Student: The target is a RES domain-containing protein from Sphingomonadales: MDVWPDNWPIVRAFTAISTQWRTAPIGMGAYRYLGLDYTAAKAGLEMAGITVTAEQWKGVRVMERAATIELNGGEG

The starting binder is a nanobody, numbered sequentially along its chain: QVQLQESGGGLVQPGGSLRLSCAASGDFSKIDIVGWYRQAPGHQRELVAVKIGREFIGYTESVKGRFTISRDNARKMVYLQMNSLKPEDTAVYYCNAQRAAPVGAPESEYLYWGQGTQVTVSS

Predicted structure:
């Protein structure tokens, strides 16, 4: 069975933490996105009162990878 | 900086439809997440619908199948089409936008809210 983004808790969690990126500057005000800062993400979820299971966290990681590719311009 | 302004709220009978619009000004091209929140009297503001990038869309259970979020980058607009409205949908609806930002960036650089538009569904 697909553990996918029809799962509201995963989407809600990602939305809460999607501003905590590790980055490397690449010039002209642009960044290469390296992934979420998990320490900051954990703190963000706690402050938002959001609890995720280990299975739900896997879904968040799928969203993180997809978002990282998109933010770095990996779409043709 | 991005500024958001909602419109399209109003009074509607149960079963009716409304289309909320959210006009963005400023640098909308950097916005990665757009969403709609709502707040009814005596309740906390809740996330209703969110669009993340081009592929991921999520809805809270009570609106799934009735509400549709969309985004028009050329016009700098975010929309919420609300069908089959129920009295329980009565709330102030807020447009929200977020951009990816490095850890430590000030909130004003990555998180933006509209002023809200009232939706009232009454029999």
């Amino acid at each position: 069975m697909d553990v996918w983004p029809d799962n509201w808790p995963i989407v809600r969690a990602f939305t809460a933490i999607s501003t905590q990126w590790r980055t490397a500057p690449i010039g002209m005000g642009a960044y290469r996105y390296l992934g979420l800062d998990y320490t900051a993400a954990k703190a963000g979820l706690e402050m938002a009162g959001i609890t995720v299971t280990a299975e739900q966290w896997k879904g968040v990681r799928v969203m993180e990878r997809a978002a990282t590719i998109e933010l770095n311009g990996g779409e043709g | 900086q991005v500024q958001l302004q909602e419109s399209g709220g109003g009074l509607v009978q149960p079963g009716g439809s409304l289309r909320l619009s959210c006009a963005a000004s400023g640098d909308f091209s950097k916005i990665d997440i757009v969403g709609w929140y709502r707040q009814a009297p005596g309740h906390q503001r809740e996330l209703v619908a969110v669009k993340i990038g081009r592929e991921f869309i999520g809805y809270t259970e009570s609106v799934k199948g009735r509400f549709t979020i969309s985004r028009d980058n050329a016009r700098k607009m975010v929309y919420l089409q609300m069908n089959s409205l129920k009295p329980e949908d009565t709330a102030v609806y807020y447009c929200n936008a977020q951009r990816a930002a490095p850890v430590g960036a000030p909130e004003s650089e990555y998180l933006y809210w509209g002023q809200g538009t009232q939706v009232t569904v009454s029999s």

Tutor: The structures and every shift in binding discussed here are computed, with no measurement to confirm them.

Student: The binder's F56, in CDR2, rests against target M63 and A66. True or false: F56Y is predicted to outperform the starting design.

Tutor: False, the two come out about level. Tyrosine keeps the same neighbours, and its hydroxyl seems to add little. The binder's R54 loses its salt bridge to target E70. The starting design remains the incumbent, our best so far.

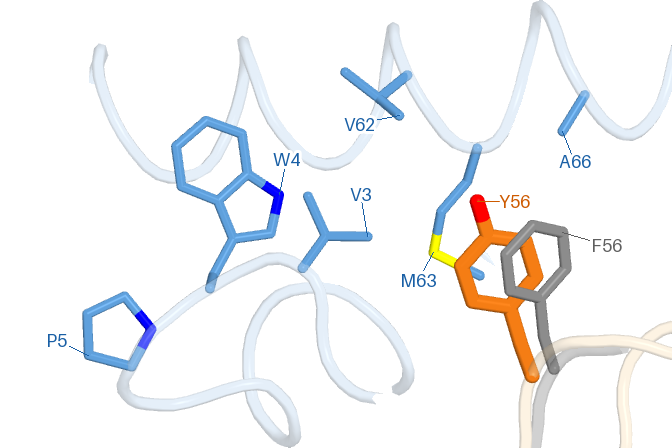
F56Y near target M63 and A66, with the old side chain gray, the new one orange and target residues blue. In every panel, a dashed line is a polar contact in that particular model; some don't hold up in repeat predictions, and the text doesn't count them.

Student: In CDR3, A100 nestles against target W21, Y33 and L71. What does A100R do to predicted binding?

Tutor: It weakens it. The mutant has no reliable pose, so its contacts are unknown. A long, charged side chain probably suits this hydrophobic spot poorly.

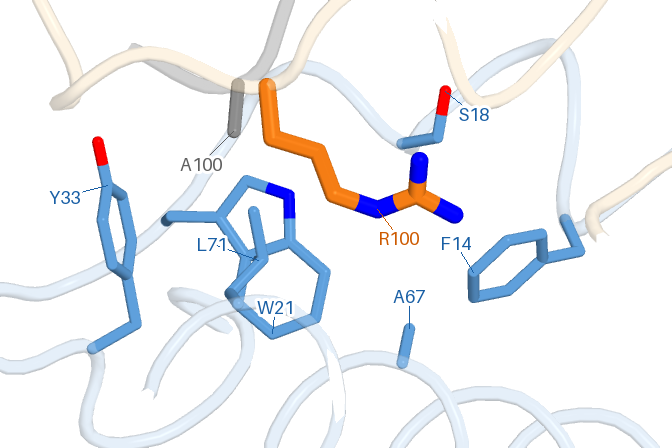
A100R with target F14, W21, Y33 and L71.

Student: G58, in CDR2, only grazes target W8 and V11. Does G58N reduce the predicted affinity?

Tutor: No, affinity seems to increase, and this mutant becomes the incumbent. Asparagine hydrogen-bonds to target D6 and lies against W8 and V11, plausibly filling space that glycine leaves empty. Elsewhere, the binder's F56 gains target V11, while I33 loses target T15 and I52 loses target M63.

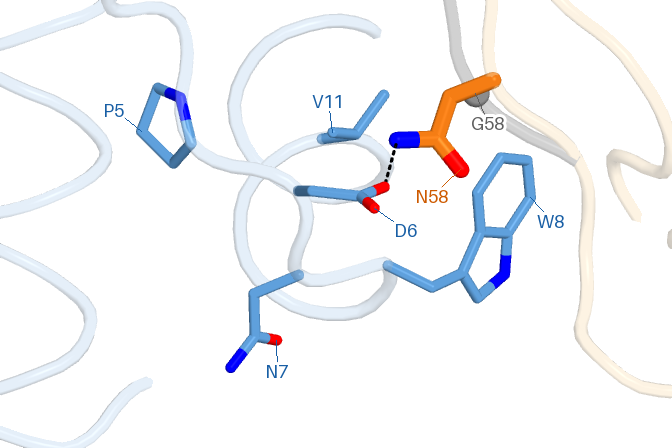
G58N with target D6, W8 and V11.

Student: Take that N58, with its contacts to target D6, W8 and V11. Good or bad for predicted binding: N58Y?

Tutor: Very bad, and no trustworthy pose emerges. My inference is that the site has room for a small polar group but not a bulky ring. N58 stays.

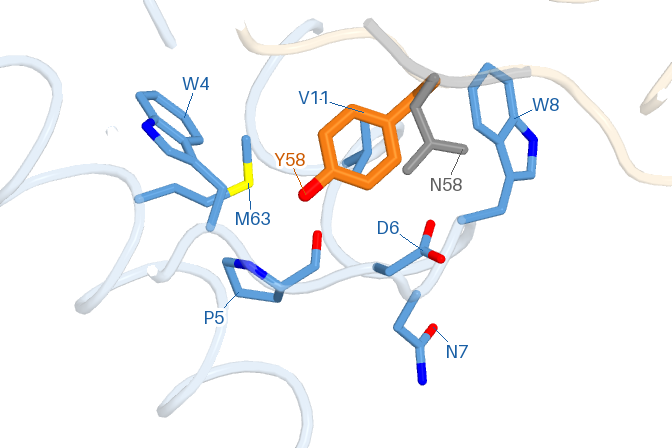
N58Y laid onto the earlier design's pose, with target D6, W8 and V11.

Student: Y110, in CDR3, touches target T19 and Q20 and hydrogen-bonds to Q20. True or false: Y110R is expected to beat the incumbent.

Tutor: False, it is predicted to underperform. Arginine still touches T19, bonds to Q20 and adds a hydrogen bond to the T19 backbone, so the contacts don't explain the drop.

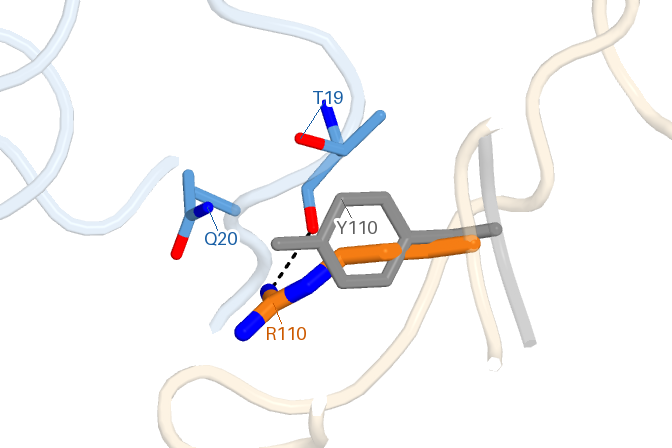
Y110R beside target T19 and Q20.

Student: Back to A100, among target W21, Y33 and L71. What does the replacement A100M do to modelled binding?

Tutor: It weakens it. Methionine contacts target F14, W21 and L71, and its backbone hydrogen-bonds to Y33. Since both a greasy and a charged long side chain lose to alanine, space is probably tight.

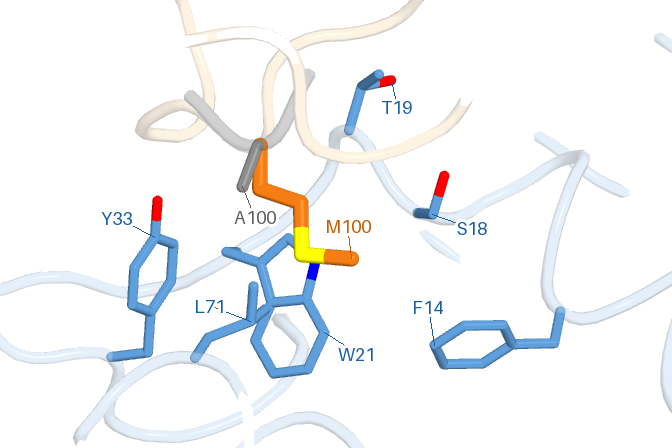
A100M with target F14, W21, Y33 and L71.

Student: In the incumbent, CDR2's R54 just brushes target E70. Does R54N reduce the computed affinity?

Tutor: Yes, it seems to decrease. Asparagine finds no lasting partner, and the binder's F56 loses target M63. A long, positive side chain may help near the acidic E70 even when contact is light.

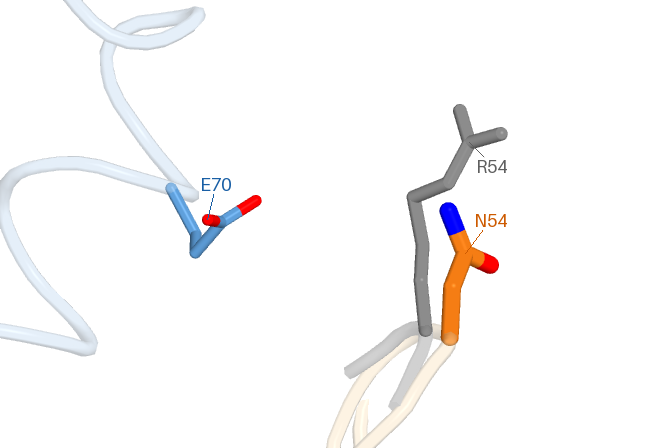
R54N near target E70.

Student: In CDR2, G53 has no persistent target contact, while F56 now meets target W4, V11 and M63. Good or bad for predicted binding: G53L together with F56Y?

Tutor: Good, and both carry into the new incumbent. L53 reaches target W4, A67, E70 and L71. Y56 keeps the ring's contacts and hydrogen-bonds to the backbone of target P5. The backbones of binder R54 and A100 also gain bonds to target E70 and Y33, respectively. Burying leucine could help, as could the new hydroxyl. F56Y alone tied, but that was before G58N, so the credit can't be divided.

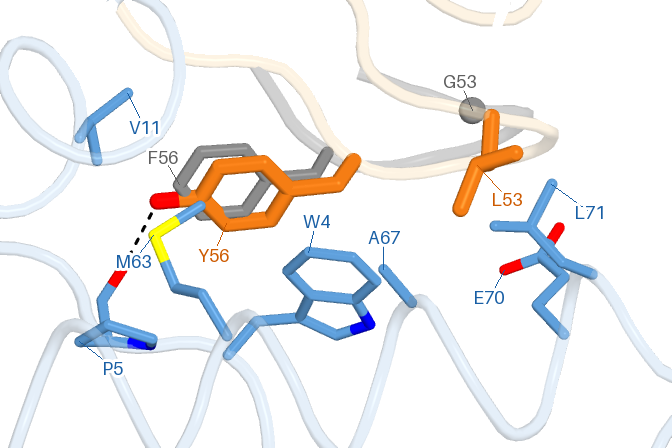
G53L and F56Y with target W4, P5, V11, M63, A67, E70 and L71.

Student: Y59, in CDR2, makes only glancing contact with target W8. True or false: the Y59K mutant should bind better than the incumbent in the model.

Tutor: False, it is predicted to do worse. Lysine skims W8 too, but the binder's Y56 loses target V11 and its T60 loses a hydrogen bond to W8. The tyrosine may help position its neighbours.

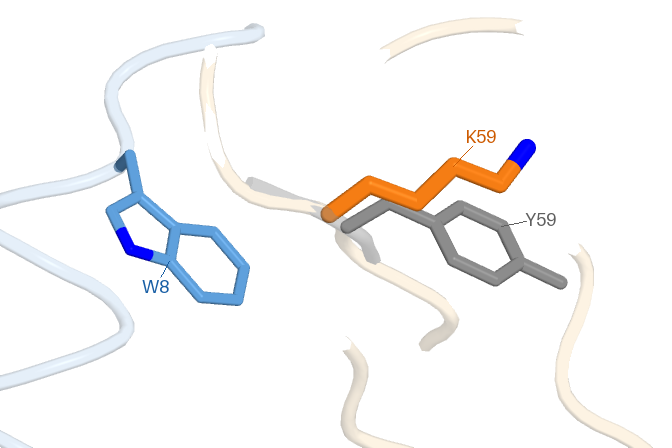
Y59K beside target W8.

Student: Y56 sits against target W4, V11 and M63 and bonds to the P5 backbone. What is Y56D expected to do to binding?

Tutor: Weaken it greatly. Aspartate holds no steady contact. The binder's V50 and L53 also lose target W8 and L71, respectively, and T60 loses its bond to W8. This hydrophobic patch apparently wants a ring, which either phenylalanine or tyrosine supplies, rather than a short, charged group.

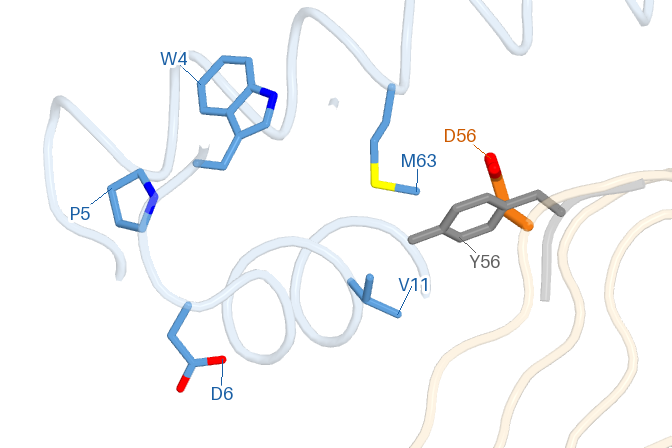
Y56D with target W4, P5, V11 and M63.

Student: With L53 and Y56 in place, Y110 touches target T19 and hydrogen-bonds to Q20. Does Y110R reduce predicted affinity in this setting?

Tutor: No, here it seems to increase, giving a new incumbent. Arginine hydrogen-bonds to T19 and lies along both T19 and Q20. The binder's A101 gains a backbone bond to T19, though V103 loses side-chain packing with target W21. The same replacement lost earlier, so its value seems to depend on the rest of the binder; the contacts don't clearly show why.

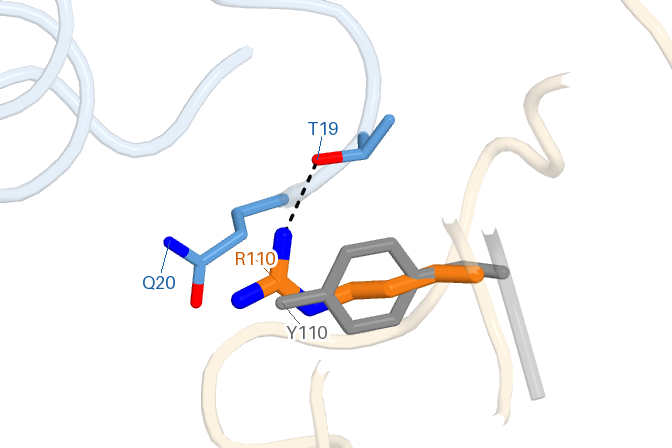
Y110R in the binder carrying L53 and Y56, beside target T19 and Q20.

Student: CDR2's I52 touches target W4 and F14, and R110 engages target T19 and Q20. Good or bad for modelled binding: I52Y with R110Y?

Tutor: Very bad. Y52 contacts target F14, T15 and M63 and hydrogen-bonds to T15's side chain and backbone, while Y110 merely touches T19. The binder's R54 and Q98 lose hydrogen bonds to target E70 and T15, respectively. Undoing the previous gain likely costs something, and the larger ring at 52 may shift the fit, but I52Y is never tried alone.

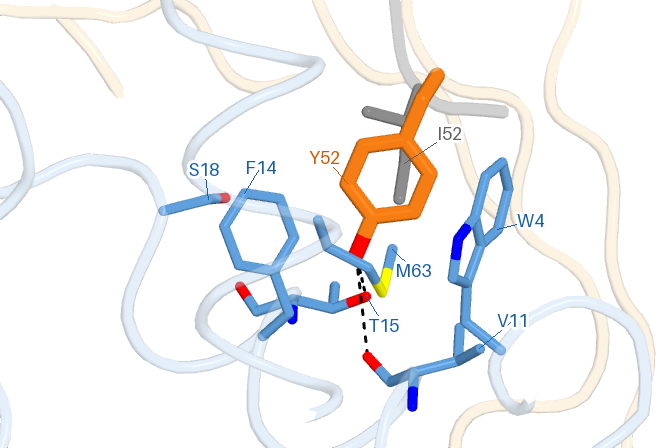
I52Y with target W4, F14, T15 and M63.

Student: I33, in the binder's CDR1, lightly touches target F14, T15 and S18. True or false: I33V is predicted to outperform the incumbent.

Tutor: False, it falls behind. Valine still grazes T15 and S18 but no longer F14. Isoleucine's extra carbon may fill a small gap, though such faint contacts are thin evidence.

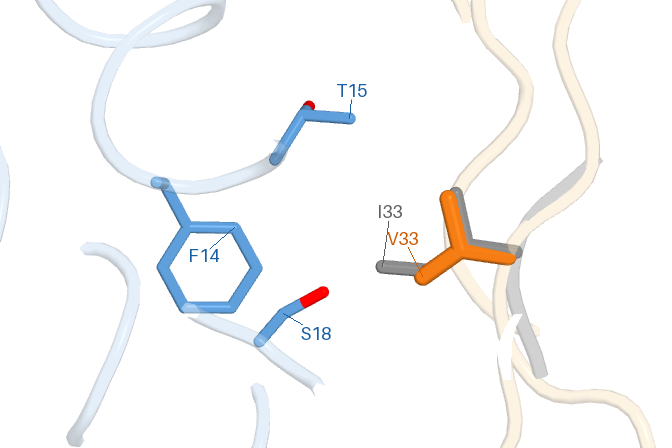
I33V with target F14, T15 and S18.

Student: R54 now makes a salt bridge and a backbone hydrogen bond to target E70. CDR3's A101 pairs backbone to backbone with target T19 and W21. What do R54E and A101S together do to computed binding?

Tutor: They weaken it sharply, leaving no dependable pose. Glutamate would face the like-charged E70, so repulsion is plausible, but serine's share is unknown.

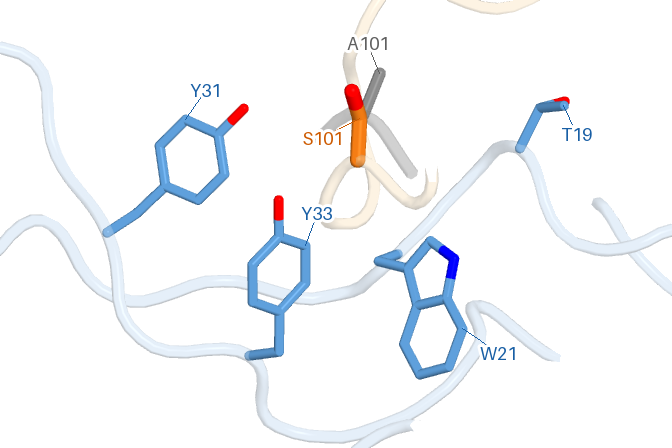
A101S laid onto the earlier design's pose, with target T19, W21, Y31 and Y33.

Student: Y59 still only skims target W8. Does Y59R reduce the predicted affinity?

Tutor: Yes, it seems to fall. Arginine has no stable target contact. The binder's R110 gains a bond to the backbone of target T19, but K64 loses its salt bridge to target D6, and A101 and G104 lose backbone bonds to target T19 and Q20. As with lysine, the effect looks indirect, perhaps through lost support from the ring.

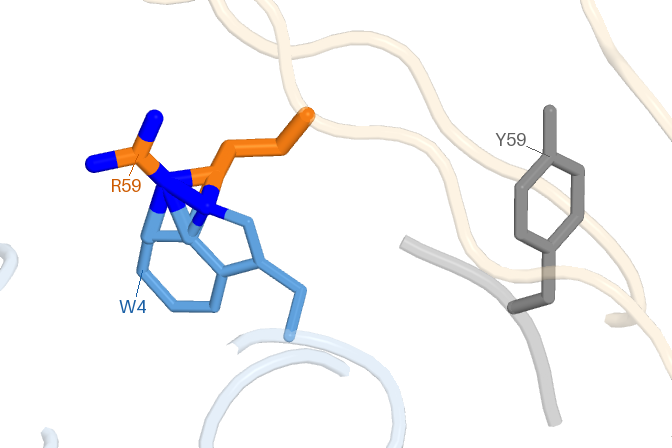
Y59R near target W4, with the old binder laid onto the new pose.

Student: L53 lies against target A67, E70 and L71. Good or bad for predicted binding: L53K?

Tutor: Bad. Lysine touches only E70, with no salt bridge. The binder's R54 and A100 lose their backbone bonds to target E70 and Y33, and K64 loses its bridge to target D6. Covering the nonpolar A67 and L71 seems more useful than offering E70 another charge.

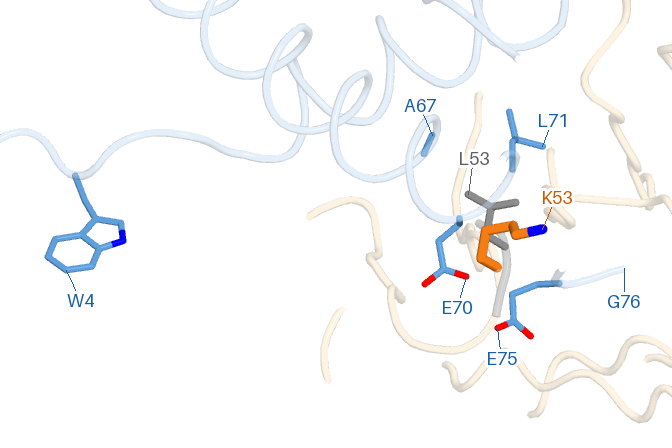
L53K with target A67, E70 and L71.

Student: R110 hydrogen-bonds to target T19 and rests along T19 and Q20. True or false: R110N would beat the incumbent in predicted binding.

Tutor: False, it would underperform. Asparagine scarcely reaches T19. The binder's Q98 loses T19 too, and A101 and G104 lose their backbone bonds to T19 and Q20. Asparagine is probably too short to engage this loop as arginine or tyrosine can.

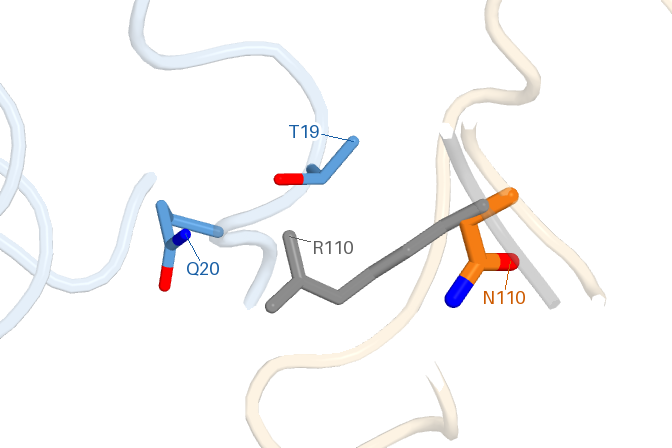
R110N beside target T19 and Q20.

Student: Which design is best overall?

Tutor: The one carrying G53L, F56Y, G58N and Y110R, predicted to bind far better than the start: QVQLQESGGGLVQPGGSLRLSCAASGDFSKIDIVGWYRQAPGHQRELVAVKILREYINYTESVKGRFTISRDNARKMVYLQMNSLKPEDTAVYYCNAQRAAPVGAPESERLYWGQGTQVTVSS

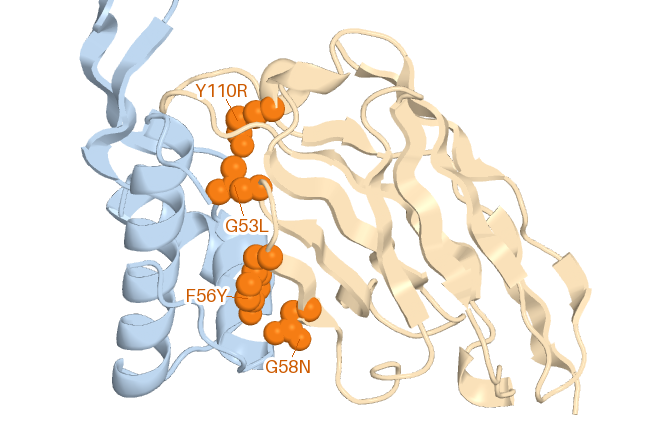
The final complex, target pale blue and binder pale orange, with side chains that differ from the start as orange spheres.

Student: So what does this target want from a binder?

Tutor: The predictions favor a largely hydrophobic CDR2 face with well-placed polar groups. That means an aromatic ring at 56 against target W4, V11 and M63, leucine at 53 over target A67 and L71, and a compact asparagine at 58 bonding to target D6. Arginine at 54 complements target E70. The binder's L47, V50 and T60 surround target W8, and K64 pairs with D6, though these four go unvaried.

In CDR3, they favor a small alanine at 100, with the backbone of 101 and 103 pairing with target W21. Position 110 prefers a long side chain beside target T19 and Q20: arginine in the final setting, tyrosine in an earlier one.

They disfavor bulk at 58 and 100, lysine at 53, aspartate at 56, and giving up the arginine at 54. They also favor keeping I33, Y59 and, less certainly, I52. A residue that hardly meets the target can still matter, and extra hydrogen bonds don't guarantee a better prediction.